# Reshaping a nanobody against a phage head-tail connector protein

The target is a phage gp6-like head-tail connector protein from unclassified Aureimonas, possibly one domain of it: MAPSVADLKAQLTIEHDEDDALLAGKITAATGYMLDYTGRDEIPKGERAASAYREAILLTAAHLYTHRGDGSEIVDIPATARRLVAAYYDWPI

The starting nanobody (VHH) is: QVQLQESGGGLVQAGGSLRLSCAASGSIFGKAILGWYRQAPGKQREFVAISYREEANYAGSVKGRFTISRDNAKNTVYLQMNSLEPEDTAVYYCNVVRFLRAYWGQGTQVTVSA

The site spans the target's helical residues between Ala21 and Tyr37, plus loop residues including Asp41, Glu73, Val75 and Trp91. Numbering runs sequentially along each chain, without an antibody scheme. All structures and outcomes here are computed, and no binding has been measured. Each step changes the working design, the best binder so far, and is compared with it.

## Step 1: glutamate 55 to leucine

Problem: Binder Glu55, in CDR2, only grazes target Thr28. What does leucine do here?

Solution: Predicted affinity increases, and the change is kept. Leu55 packs against Thr28, whose methyl group probably suits a hydrocarbon neighbor better than a carboxylate.

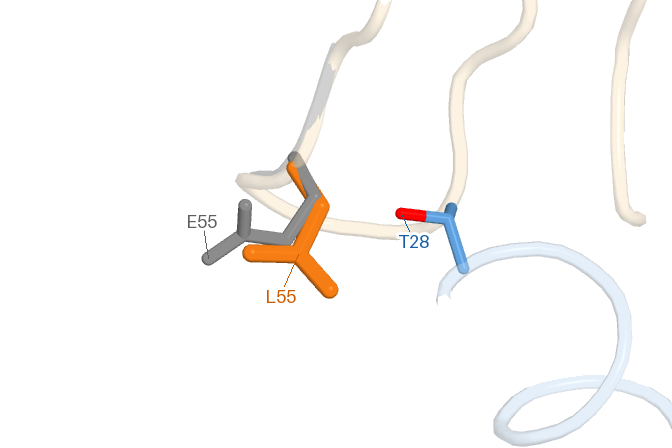
Glutamate 55 to leucine beside Thr28, with the old side chain gray, the new one orange and target residues blue. Here and below, any dashes link polar atoms that lie close in one sampled model; a bond that most other predictions lack is treated as absent in the text.

## Step 2: isoleucine 50 to threonine, tyrosine 52 to serine, asparagine 57 to leucine

Problem: In CDR2, Ile50 covers target Gly25, Thr28 and Ala29; Tyr52 covers Thr31, Gly32 and Leu35; Asn57 touches Ala24 and Gly25 and hydrogen-bonds to Thr28. How do the replacements fare?

Solution: The calculation strongly disfavors them and finds no reliable placement. Lost packing or the lost hydrogen bond could be responsible.

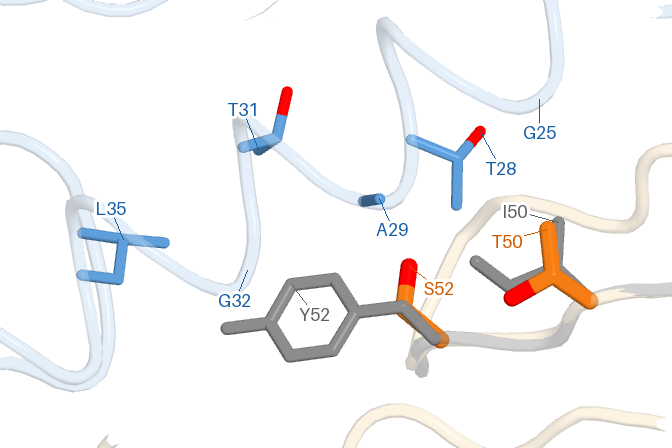
Tyrosine 52 to serine and isoleucine 50 to threonine, overlaid on the working design's pose near target Thr28 and Gly32.

## Step 3: isoleucine 33 to valine, valine 97 to threonine, alanine 102 to histidine

Problem: Ile33 (CDR1) touches target Gly32 and Tyr33. In CDR3, Val97 touches target Tyr33 and Val75, and Ala102 hydrogen-bonds to Glu73, backbone to backbone. What follows?

Solution: The variant ranks better and becomes the working design. Val33 keeps its contacts, Thr97 retains only Tyr33, and His102 keeps the backbone bond while packing against Glu73 and Val75. That added packing may help, but no change is isolated.

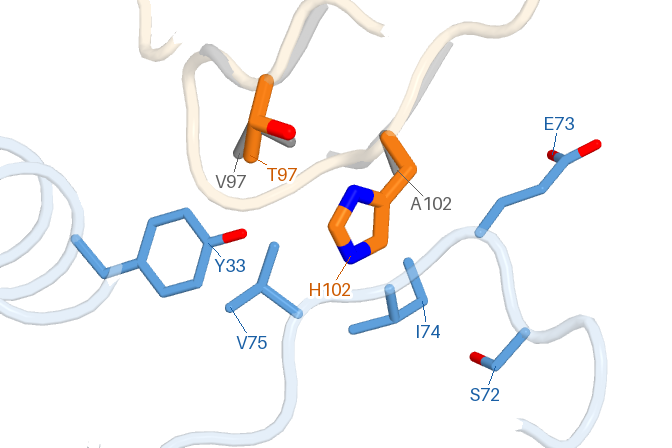
Alanine 102 to histidine and valine 97 to threonine near target Tyr33, Glu73 and Val75.

## Step 4: asparagine 57 to aspartate

Problem: Binder Asn57 rests on target Ala24 and Gly25 and hydrogen-bonds to Thr28. How does an acid compare?

Solution: A much weaker binder is expected, with no dependable pose. Aspartate probably suffers from burying a charge and lacking the amide's hydrogen-bond donor.

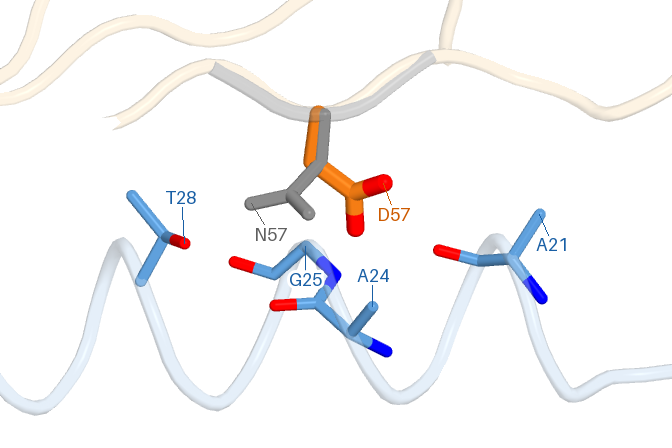
Asparagine 57 to aspartate, overlaid on the working design's pose near target Ala24, Gly25 and Thr28.

## Step 5: valine 33 to leucine

Problem: Binder Val33 lies against target Gly32 and Tyr33. What does leucine do?

Solution: It ranks worse. Leu33 trades Gly32 for Ala29, binder Ile50 loses Gly25, and His102 gains target Tyr33. Valine and isoleucine both branch near the backbone, which may fit this spot better.

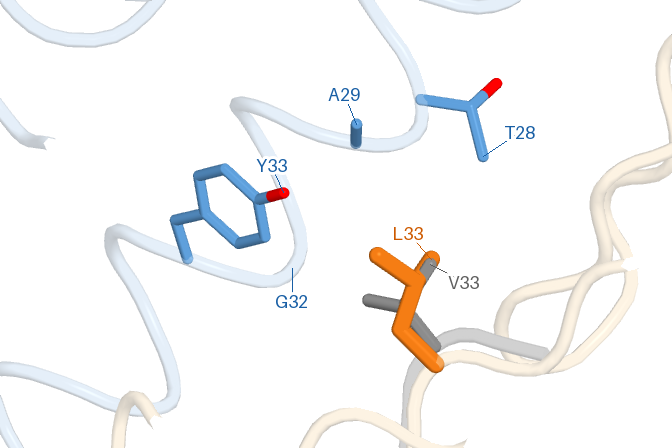
Valine 33 to leucine near target Ala29, Gly32 and Tyr33.

## Step 6: tyrosine 52 to tryptophan, leucine 100 to glutamate, arginine 101 to lysine

Problem: Tyr52 covers target Thr31, Gly32 and Leu35. In CDR3, Leu100 nestles among target Tyr33, Asp36, Tyr37, Val75 and Ile77, its backbone bonding to Asp36 and Val75, while Arg101 touches Ile74. What happens?

Solution: Predicted affinity decreases sharply, and the pose becomes uncertain. Glutamate in a largely hydrophobic pocket beside Asp36 is a plausible cause, though the other changes may contribute.

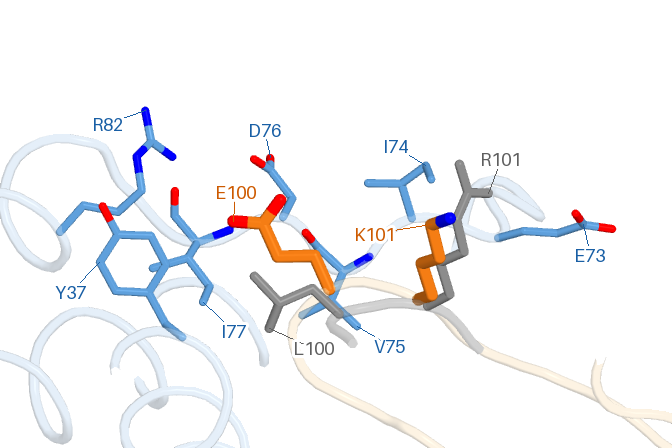
Leucine 100 to glutamate and arginine 101 to lysine, overlaid on the working design's pose near target Tyr37, Ile74 and Val75.

## Step 7: isoleucine 50 to methionine, tyrosine 52 to asparagine, leucine 55 to valine

Problem: These CDR2 residues together cover the target helix from Gly25 to Leu35. How does the new set compare?

Solution: It ranks far worse and has no trustworthy placement. Losing the tyrosine ring may matter, but the effects cannot be separated.

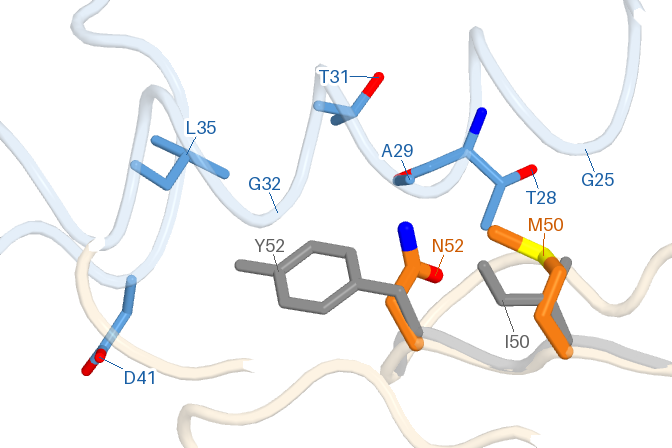
Tyrosine 52 to asparagine and isoleucine 50 to methionine, overlaid on the working design's pose near target Thr28 and Gly32.

## Step 8: arginine 101 to histidine

Problem: Binder Arg101 leans on target Ile74. What does histidine do?

Solution: The calculation disfavors it. His101 still touches Ile74, but binder Phe99 loses Trp91. Arginine's reach and charge may better suit nearby target Glu73, its salt-bridge partner in the starting design.

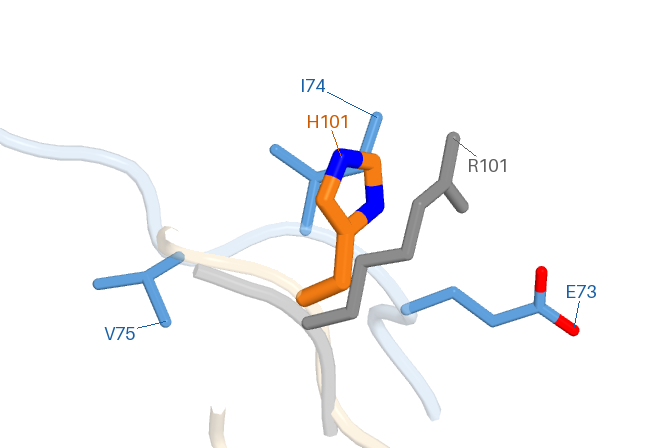
Arginine 101 to histidine near target Glu73, Ile74 and Val75.

## Step 9: threonine 97 to glutamine

Problem: Binder Thr97 touches target Tyr33. How does a longer side chain fare?

Solution: Predicted affinity decreases greatly. Gln97 adds packing with Val75 and a hydrogen bond to Asp36, yet binder Leu100 stops packing against Asp36. Glutamine may crowd the loop, so extra contacts need not help.

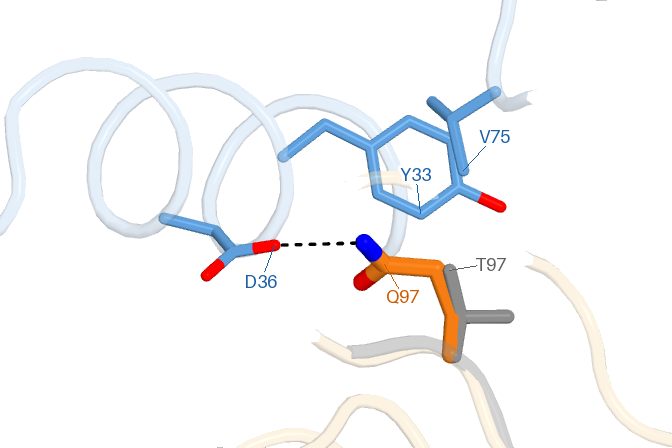
Threonine 97 to glutamine near target Tyr33, Asp36 and Val75.

## Step 10: arginine 98 to methionine, phenylalanine 99 to leucine, arginine 101 to leucine

Problem: In CDR3, Arg98 forms a salt bridge with target Asp36, Phe99 touches Trp91 and bonds to Asp36 through its backbone, and Arg101 touches Ile74. What do aliphatic replacements do?

Solution: The variant is expected to be a far weaker binder. Met98 only brushes Asp36, Leu99 keeps the backbone bond but loses Trp91, and Leu101 retains Ile74. Both the lost salt bridge and the lost ring may contribute.

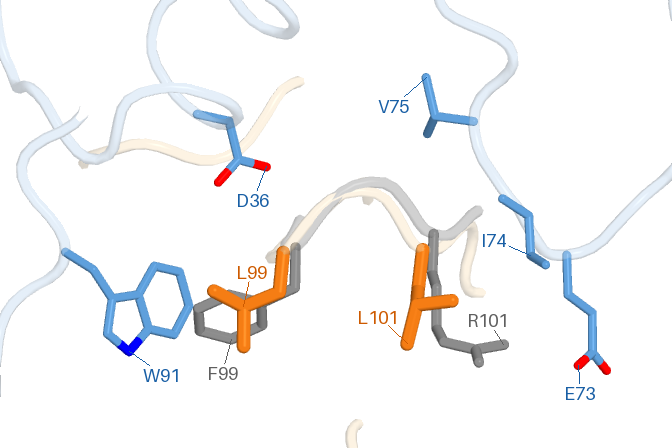
Arginine 101 to leucine and phenylalanine 99 to leucine near target Asp36, Ile74 and Trp91.

## Step 11: arginine 98 to tyrosine

Problem: Binder Arg98 pairs with target Asp36. How does tyrosine compare?

Solution: It is strongly disfavored by the calculation, and no convincing pose emerges. Like methionine, tyrosine is neutral, which suggests that the charge pair matters.

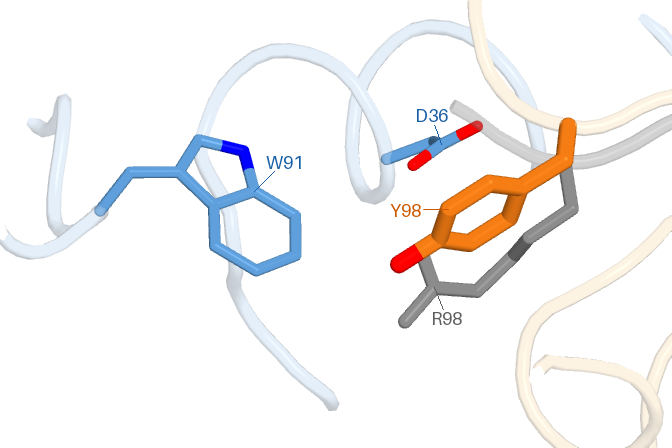
Arginine 98 to tyrosine, overlaid on the working design's pose near target Asp36 and Trp91.

## Step 12: phenylalanine 99 to lysine

Problem: Binder Phe99 packs against target Trp91, its backbone bonding to Asp36. What does lysine do?

Solution: Predicted affinity decreases. The backbone bond survives, but the Trp91 contact goes, probably because a flexible chain is a poor substitute for a ring.

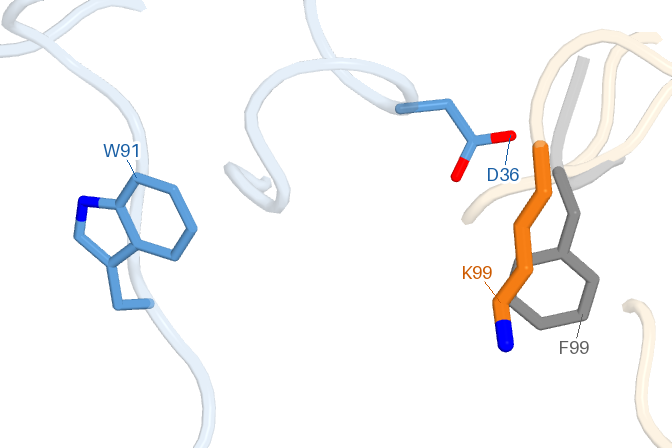
Phenylalanine 99 to lysine near target Asp36 and Trp91.

## Step 13: phenylalanine 29 to valine

Problem: Binder Phe29, in CDR1, makes no lasting contact with the target. What does valine do?

Solution: A stronger binder is expected, and the change is kept. Val29 also stays clear of the target, but binder Val33 gains target Ala29. CDR1 may settle differently, though the contacts give no direct explanation.

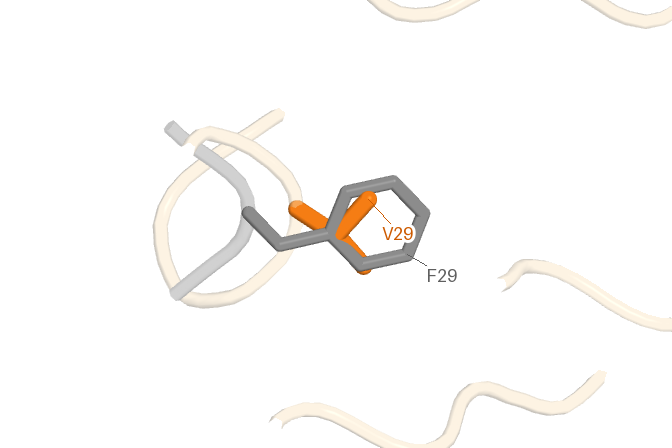
Phenylalanine 29 to valine, with no target residue close enough to draw.

## Step 14: phenylalanine 99 to arginine

Problem: Binder Phe99 contacts target Trp91 and Asp36. How does arginine fare?

Solution: The variant ranks worse. Arg99 keeps both contacts, and binder Arg53 gains a salt bridge with Asp41, so the contacts do not explain the drop. Trp91 may prefer a neutral ring.

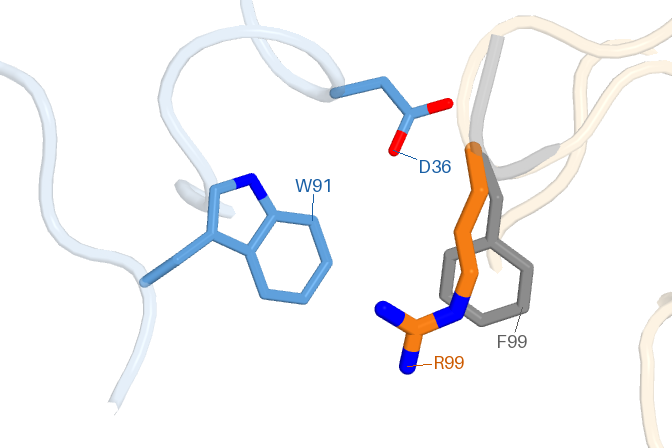
Phenylalanine 99 to arginine near target Asp36 and Trp91.

## Step 15: phenylalanine 99 to tyrosine

Problem: Binder Phe99 sets its ring against target Trp91. What does an added hydroxyl do?

Solution: Predicted affinity is essentially unchanged, and Phe99 stays. Tyr99 preserves the Trp91 packing and the backbone bond to Asp36, suggesting that either ring serves.

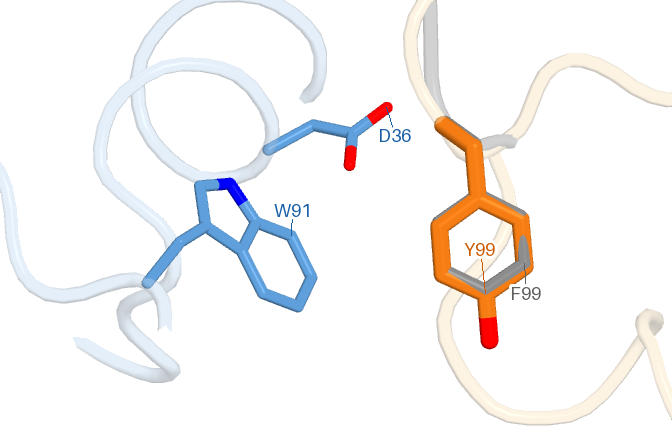
Phenylalanine 99 to tyrosine near target Asp36 and Trp91.

## Step 16: tyrosine 52 to isoleucine

Problem: Binder Tyr52 covers target Thr31, Gly32 and Leu35. How does isoleucine compare?

Solution: It ranks much worse, without a reliable pose. Hydrophobicity alone seems insufficient; a flat ring probably fits the space that glycine leaves on the helix.

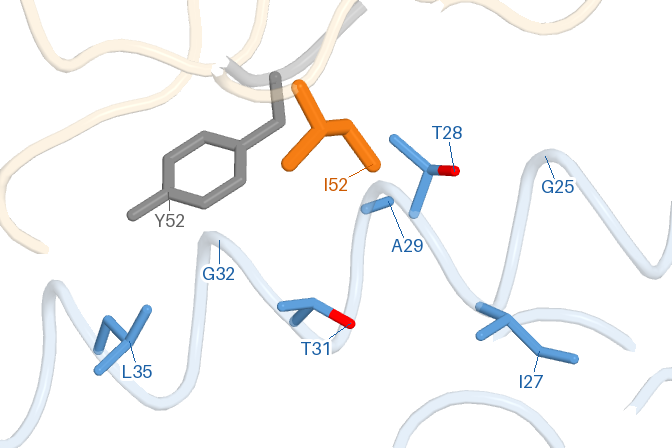
Tyrosine 52 to isoleucine, overlaid on the working design's pose near target Thr31, Gly32 and Leu35.

## Step 17: tyrosine 52 to serine, alanine 59 to proline, threonine 97 to serine

Problem: Tyr52 covers target Thr31, Gly32 and Leu35, Ala59 (CDR2) grazes Ala21, and Thr97 touches Tyr33. What follows?

Solution: The calculation strongly disfavors the variant. All the new residues merely skim the target. Binder Phe47 gains Ala21 and Arg53 bonds to Arg40's backbone, but Leu55, Phe99 and Leu100 lose packing with Thr28, Trp91 and Asp36, respectively. Given step 16, losing tyrosine probably contributes.

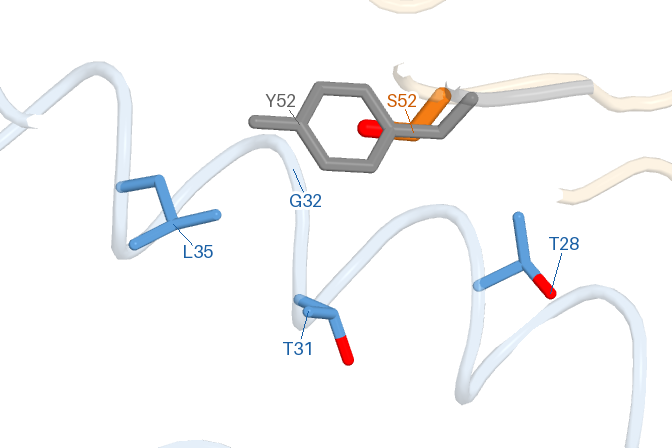
Tyrosine 52 to serine near target Thr28, Thr31, Gly32 and Leu35.

## The resulting design

The best design carries the changes from steps 1, 3 and 13. It ranks far better than the start and has a confidently predicted interface: QVQLQESGGGLVQAGGSLRLSCAASGSIVGKAVLGWYRQAPGKQREFVAISYRELANYAGSVKGRFTISRDNAKNTVYLQMNSLEPEDTAVYYCNVTRFLRHYWGQGTQVTVSA

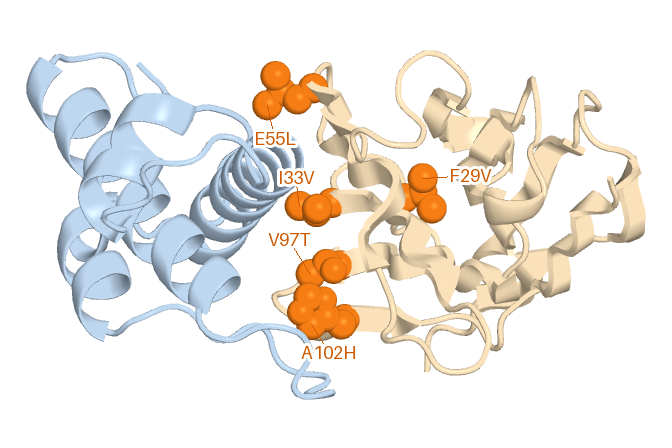
The final complex, with the target pale blue, the binder pale orange and the changed side chains as orange spheres.

## What this target wants

Along the target helix, the predictions favor close packing from the binder's Val33, Ile50, Tyr52 and Leu55, with neutral Asn57 hydrogen-bonding to Thr28. At the edges, binder Phe47 meets Leu22 and Lys31 pairs with Asp41. Away from the contact surface, valine is preferred to phenylalanine at binder position 29.

In CDR3, they favor a compact residue at 97, arginines at 98 and 101 for target Asp36 and Glu73, and phenylalanine or tyrosine at 99 against Trp91. The binder's Leu100 fills the hydrophobic pocket and His102 packs against Glu73 and Val75, though neither is tested alone.

The predictions argue against leucine at binder position 33, losing the ring at 52, an acid at 57, glutamine at 97, a neutral residue at 98, a positive charge at 99 and histidine at 101.